Mutating a Nanobody Against a UPF0223 Family Protein

The target is a UPF0223 family protein from Bacillaceae, possibly a single domain of it: MSDQVYFPISQNWSTEEVIDVVQFFEVVHQAYMKGASREEIMSAYRAFQQVVPSKSEEKQHFKEYEKQSGEIPFYVVRNAKQAKAGAIIRMN

The starting binder is a 116-residue nanobody: EVQLQASGGGLVQAGGSLRLSCAASRSISNIILSGWYRQAPGKQRELVASILGNGVTLYPDSVKGRFAISRDNAENTVYLQMNSLKPEDTAVYYCNTYTRGNRHFWGQGTQVTVSS

In silico complex, binder last:
């Protein structure tokens, strides 16, 4: 059995789709740095979901991102969903 | 104005290696991603590697374990190390950088030819 590195970016994605996926992970990173608004996170997550509608693929992308970065996208999205409008999500 | 210069292509035998360079004429602020794409004759341009502003790297399955992207901020250069090259990797390789404000910078292509 080979060790596989899961690739959250598909070769079949357009340039705009790649950007949407990457911008979500950029917003996750901002939540771990100086914080990101609930609205920024949810907007980026919705754009990510349009490119990656499968929950199993989403989990694979989240896992690989966490492996490389130490940041956990699931918690960022969960905290944003539970927050009031205008809240700043800071994962610190 | 920032210019991207891709270089390092050439002719190599199957199983060989090449390292591509994508040098920016000056530092680029607010990088969201840098990437390498390739296009073979009669095919659509396809992504082969990306590196995010925070250093996370992304690859499609087709280059699994063979290609590695890296960034040297002091040199304003993004590299693509290509190992175990196959004839199917023959293509023109293009680099890009995408920044906040929806700014795209593309380099001219560099030809990679892998002989059997």
């Amino acid at each position: 059995m080979s060790d596989q590195v899961y690739f959250p970016i598909s070769q079949n994605w357009s340039t705009e789709e790649v950007i949407d996926v990457v911008q979500f992970f950029e917003v996750v990173h901002q939540a771990y740095m100086k914080g990101a608004s609930r609205e920024e996170i949810m907007s980026a997550y919705r754009a990510f979901q349009q490119v990656v509608p499968s929950k199993s693929e989403e989990k694979q992308h989240f896992k690989e991102y966490e492996k490389q970065s130490g940041e956990i996208p699931f918690y960022v999205v969960r905290n944003a969903k539970q927050a009031k409008a205008g809240a700043i999500i800071r994962m610190n | 104005e920032v210019q991207l210069q891709a270089s390092g292509g050439g002719l190599v035998q199957a199983g060989g290696s090449l390292r591509l360079s994508c040098a920016a004429s000056r530092s680029i602020s607010n990088i969201i991603l840098s990437g390498w794409y390739r296009q073979a004759p009669g095919k659509q341009r396809e992504l082969v590697a990306s590196i995010l502003g925070n250093g996370v790297t992304l690859y499609p399955d087709s280059v699994k374990g063979r290609f590695a992207i890296s960034r040297d901020n002091a040199e304003n250069t993004v590299y693509l190390q290509m190992n175990s090259l196959k004839p199917e990797d023959t293509a023109v390789y293009y680099c890009n950088t995408y920044t906040r404000g929806n700014r795209h910078f593309w380099g001219q292509g560099t030809q990679v030819t892998v002989s059997s």

Residues are numbered sequentially along each chain, not by an antibody scheme. All structures and binding effects here come from computation rather than measurement.

The site combines a target helix bearing V18, I19, V22, Q23, E26 and H29, another helical stretch bearing Y65 and Q68, and an N-terminal loop that includes I9 and Q11. The nanobody meets the first helix mainly with CDR1 and CDR3, spreads CDR2 across all three parts, and reaches the loop with framework residues too. Each round mutates the parent, meaning the best design so far, and is judged against it.

1. Q: Before I32L goes on an order sheet, is it predicted to hurt binding? A: No, it is essentially neutral. In CDR1, isoleucine rests against target Q23, whereas leucine rests against E26, one helical turn along. Binder Y59 also gains a backbone hydrogen bond with target I9. The two hydrophobic isomers appear to serve equally well, and the parent stays.

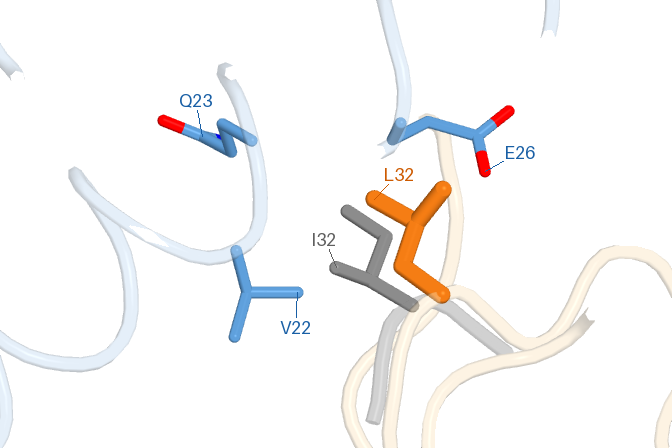
I32L near target V22, Q23 and E26, with the old side chain gray, the new one orange and target residues blue. The close-ups each come from a single predicted structure, whose polar contacts are dashed; a bond that most other predictions lack is treated as absent in the text.

2. Q: Does G101S reduce the binder's predicted affinity? A: No, affinity seems to increase. Neither glycine nor serine at this CDR3 position keeps a steady contact with the target, though binder Y59 gains a backbone hydrogen bond with target F7. Serine may restrict a flexible loop, but the local contacts offer no explanation. G101S is carried forward.

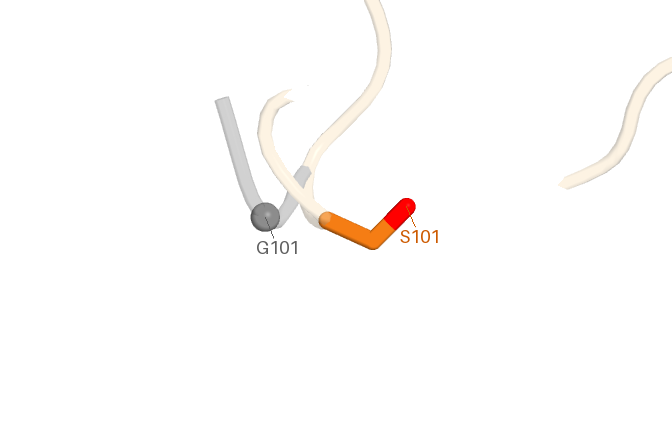
G101S, with no target residue near enough to draw.

3. Q: Does Y59R favor binding or disfavor it? A: The prediction disfavors it. In the parent, this CDR2 tyrosine lies against target Y6 and pairs its backbone with those of F7 and I9. With arginine, the binder finds no reliable placement. Arginine has the same backbone groups, so perhaps a ring against Y6 helps hold them in register. Y59 stays.

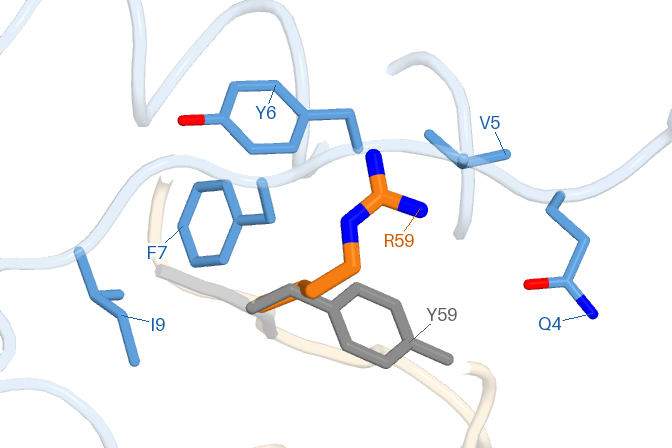
Y59R overlaid on the parent's pose, with target Q4, V5, Y6, F7 and I9.

4. Q: What does N54S do to the modelled strength of the complex? A: It weakens it. N54, in CDR2, touches target H29 and hydrogen-bonds to target Y65, while the serine variant cannot be positioned with confidence. Serine is polar too, but it is shorter and may be unable to reach both partners as the amide does. The mutation is dropped.

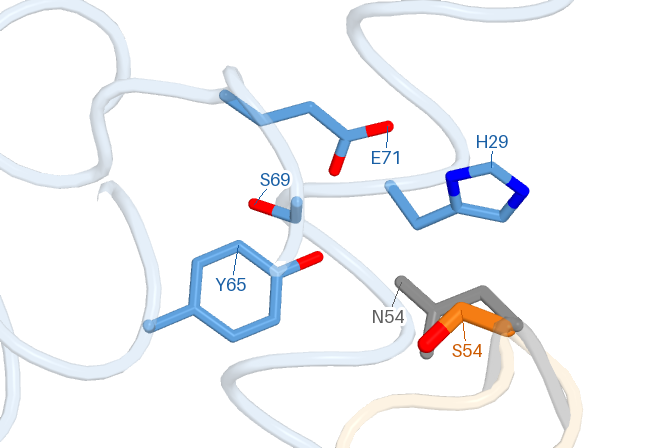
N54S overlaid on the parent's pose, with target H29, Y65, S69 and E71.

5. Q: Suppose N102K is introduced. What is expected to happen to binding? A: It likely improves. This CDR3 position has no lasting contact with the target before or after, so no new interaction accounts for the gain. A positive charge could suit an acidic target at longer range, but that is conjecture. N102K joins G101S in the parent.

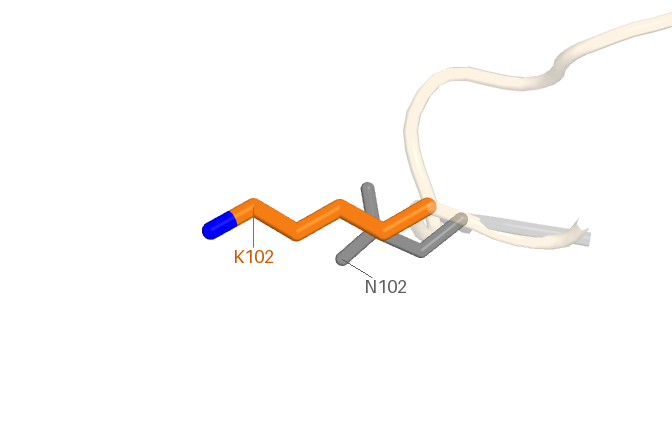
N102K, with no target residue within drawing range.

6. Q: What is the predicted effect of G55H on binding or two? A: Strongly negative. The CDR2 glycine only grazes target Q68, and with histidine the model settles on no convincing arrangement. Glycine permits backbone angles that strain other residues, so a bulky ring may distort this turn or crowd its surroundings. G55 stays.

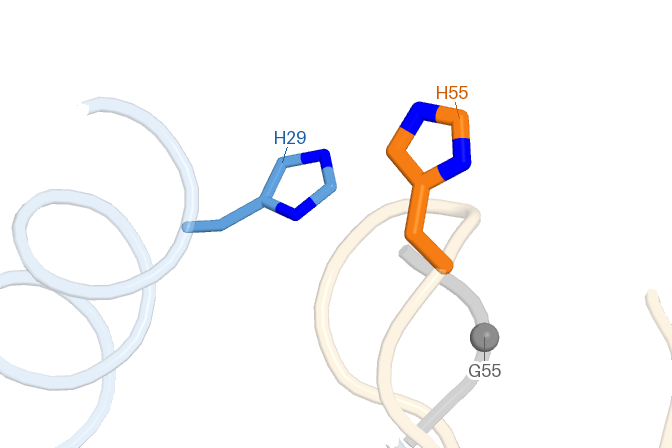
G55H beside target H29.

7. Q: Would ordering T57K be expected to cost us binding? A: No, the prediction is about level. This CDR2 threonine makes both a backbone and a side-chain hydrogen bond to target Q68. Lysine keeps only the backbone bond, while binder E46 picks up contact with target Q11. The side-chain bond therefore seems dispensable, or else is offset. The parent is unchanged.

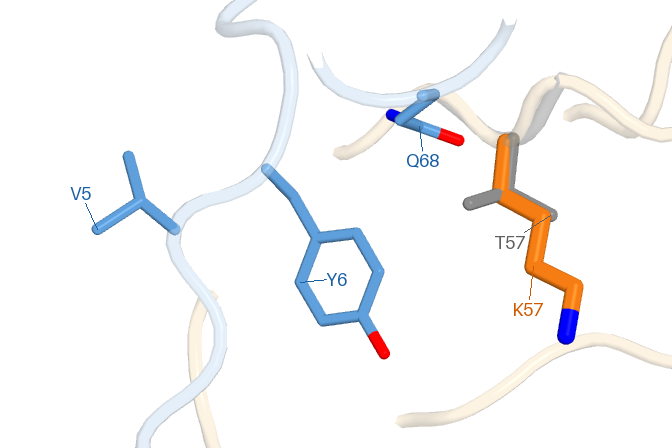
T57K with target V5, Y6 and Q68.

8. Q: Does N54L lower the computed affinity for the target? A: Yes, it seems to fall sharply. In place of asparagine's contact with target H29 and hydrogen bond to Y65, we get no trustworthy pose. Leucine is close to asparagine in size, but its side chain cannot hydrogen-bond. Taken with serine, this suggests that the position needs both reach and polarity. N54 stays.

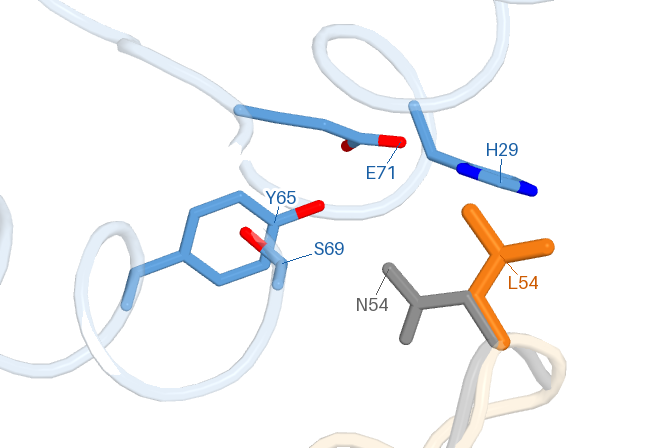
N54L laid onto the parent's pose, with target H29, Y65, S69 and E71.

9. Q: Does the prediction favor R100S or disfavor it? A: It disfavors it. R100, in CDR3, forms a salt bridge with target E26 in the starting design, but it has no steady partner in the current parent, and serine has none either. Direct contacts thus leave the loss unexplained, though removing a positive charge near an acidic surface could contribute. R100 is kept.

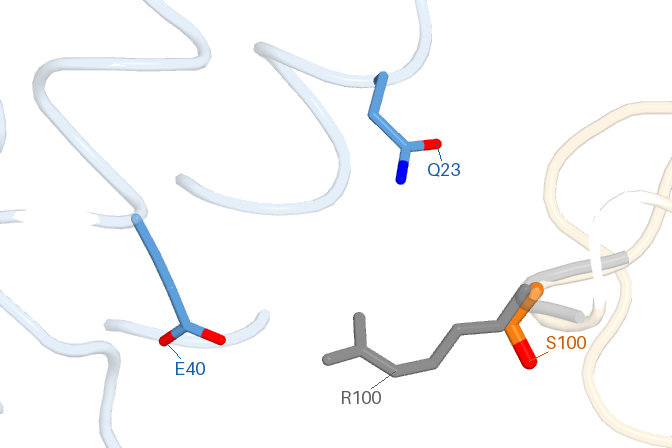
R100S with target Q23 and E40.

10. Q: What does L33Q do to the predicted strength of the complex? A: It strengthens it greatly. Leucine and glutamine at this CDR1 position both sit against target V22, and neighboring binder I32 now touches V22 as well. Glutamine may keep contact through its methylene groups while letting the loop settle more closely. No new hydrogen bond appears, and the contacts explain so large a gain only in part. L33Q enters the parent.

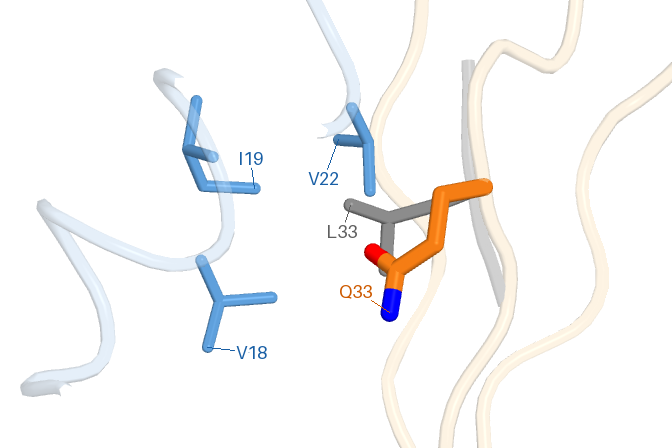
L33Q with target V18, I19 and V22.

11. Q: Suppose we make L58M. What happens to modelled binding? A: Probably little. This CDR2 leucine nestles against target F7 and I9, and the longer, more flexible methionine keeps both and reaches F25. The hydrophobic patch seems to accept either residue, and the extra contact brings no evident benefit. L58 stays.

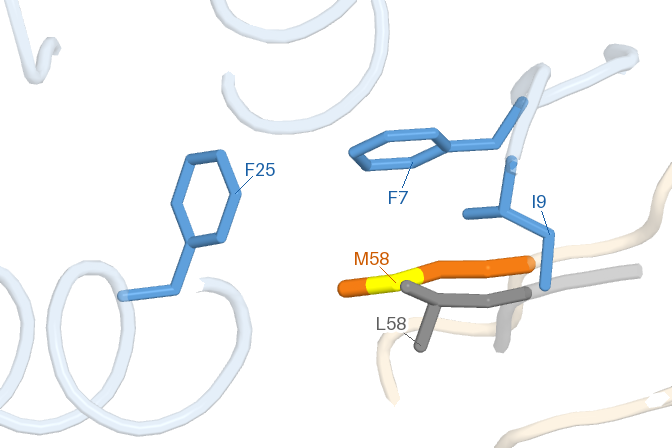
L58M with target F7, I9 and F25.

12. Q: What is the computed effect of I32Q? A: Negative. Isoleucine now leans on target V22 and E26. Glutamine retains both and adds a hydrogen bond to Q23, while binder R100 gains packing against E26. Since leucine is tolerated in an earlier parent, the position probably prefers a hydrophobic side chain, and the new bond may not repay the cost of stripping water from an amide. I32 stays.

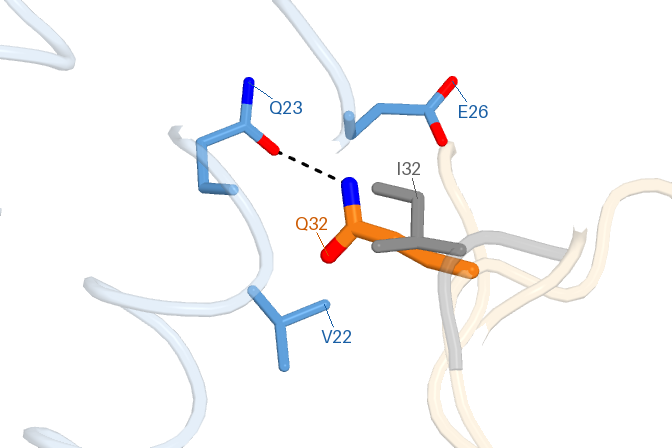
I32Q with target V22, Q23 and E26.

13. Q: Before we order Y98E, does the model say it hurts binding? A: Yes, predicted binding suffers. The CDR3 tyrosine covers target I19, and glutamate still touches I19 while adding a hydrogen bond to Q23. A flexible polar side chain is plausibly a poorer cover for isoleucine than a broad aromatic ring. The mutation is dropped.

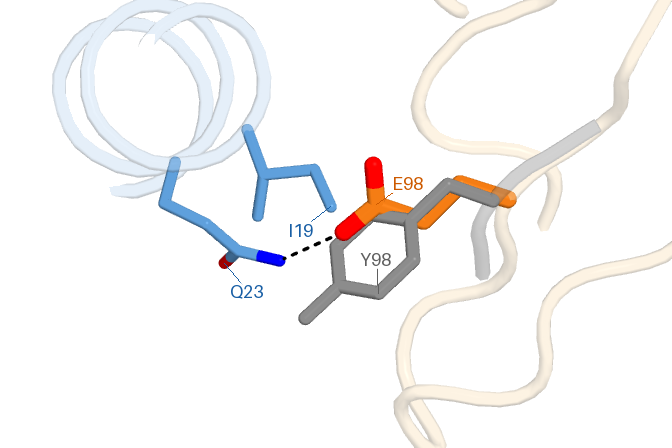
Y98E with target I19 and Q23.

14. Q: Does R100W reduce the expected affinity? A: Yes, and by a large margin. In this parent, R100 again forms a salt bridge with target E26. Tryptophan replaces it with packing on E26, V27 and Q30, and the backbone of binder G53 gains a hydrogen bond to E26. Both serine and tryptophan remove the positive charge, which suggests that charge matters more here than contact area. R100 stays.

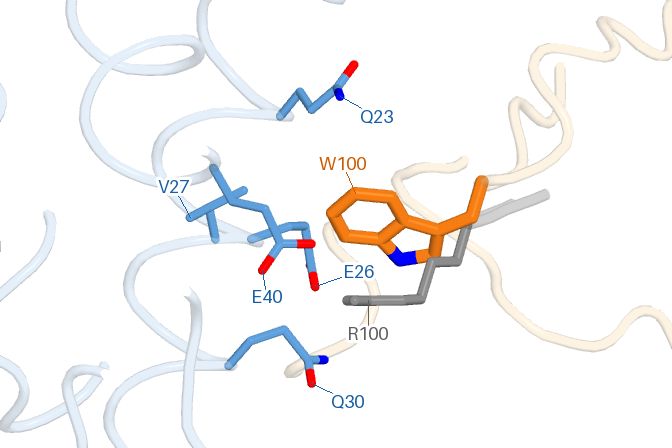
R100W with target Q23, E26, V27, Q30 and E40.

15. Q: Is V56L predicted to favor binding or disfavor it? A: It strongly disfavors it. The CDR2 valine fits against target Y65, Q68 and S69, whereas leucine keeps Y65 and trades the others for V5. Binder N54 loses its hydrogen bond to Y65, binder I32 slips from target V22 and E26 to Q23, and binder Q33 gains target I19. A slightly larger side chain in a snug spot apparently shifts the wider interface. V56 stays.

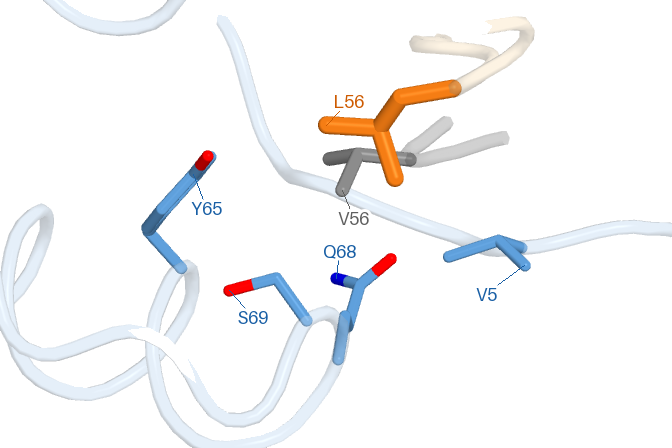
V56L with target V5, Y65, Q68 and S69.

16. Q: What does Y98Q do to the strength of the modelled complex? A: It weakens it. Glutamine touches target I19 just as tyrosine does, so the partner is unchanged. Because this neutral residue loses ground as glutamate does, the missing ring is a likelier cause than charge alone. Y98 is kept.

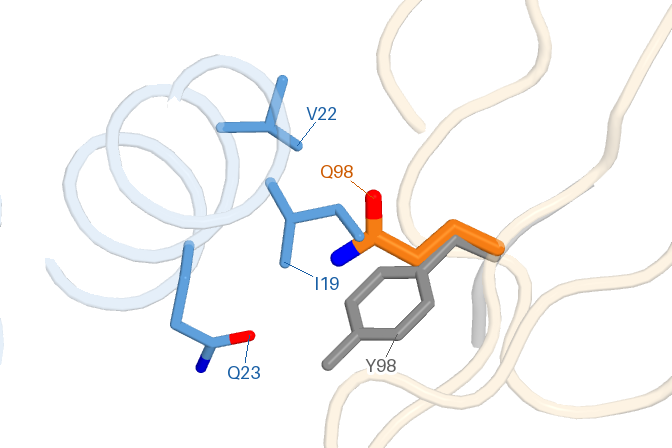
Y98Q with target I19, V22 and Q23.

17. Q: Suppose Y59H goes into the binder. How does predicted binding respond? A: It probably changes very little. Tyrosine here hydrogen-bonds to target Q4, lies against Y6 and pairs its backbone with F7 and I9. Histidine gives up the Q4 and I9 bonds but holds Y6 and F7. Set beside arginine, this suggests that a ring against Y6 is the useful feature. The parent stands.

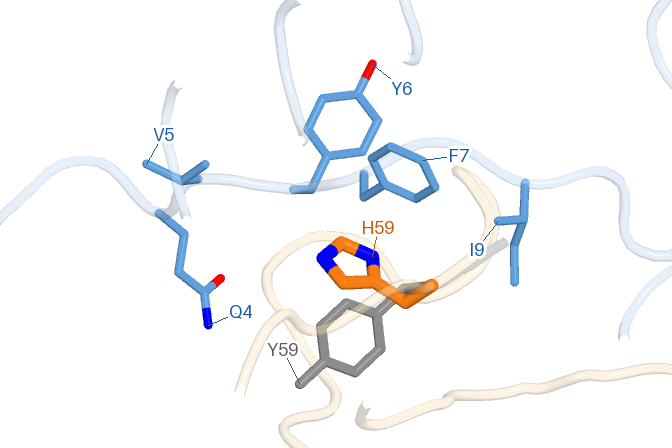
Y59H with target Q4, V5, Y6, F7 and I9.

The best design is the one from round 10, carrying L33Q, G101S and N102K. It is predicted to bind far better than the starting nanobody, with moderate confidence in the modelled interface.

Its sequence is: EVQLQASGGGLVQAGGSLRLSCAASRSISNIIQSGWYRQAPGKQRELVASILGNGVTLYPDSVKGRFAISRDNAENTVYLQMNSLKPEDTAVYYCNTYTRSKRHFWGQGTQVTVSS

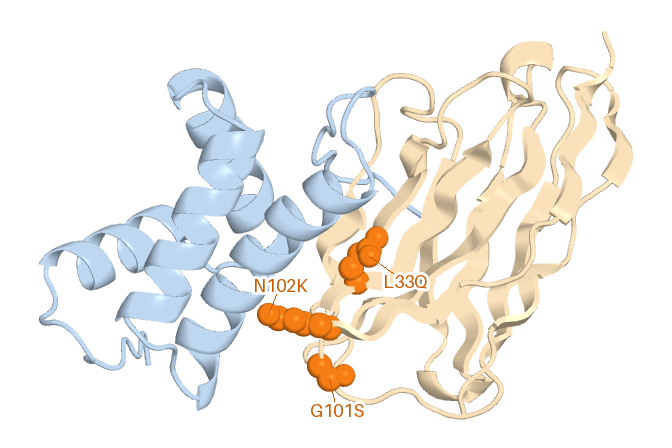
The final complex, with the target pale blue, the binder pale orange and the side chains changed from the start as orange spheres.

What does this target want from a binder? Along its first helix, the predictions favor a hydrophobic residue at binder position 32 and glutamine over leucine at 33, both against target V22. They also favor an aromatic ring at 98 over target I19 and a positive arginine at 100 near target E26. Serine at 101 and lysine at 102 help without steady contact.

In CDR2, the predictions favor asparagine at 54 for target H29 and Y65, glycine at 55, and a compact valine at 56. Position 57 accepts threonine or lysine, with its backbone bonded to target Q68. The target's N-terminal loop suits leucine or methionine at binder position 58 and a ring at 59, where the two backbones pair. Binder L47, L52 and H104 add packing but are untested.

The changes to avoid, by these predictions, are added bulk at 55 or 56 and loss of the amide at 54, the hydrophobic side chain at 32, the ring at 59 or 98, or the charge at 100. Extra contacts are a poor guide by themselves, since I32Q, Y98E and R100W each gain a hydrogen bond and are still predicted to bind less well.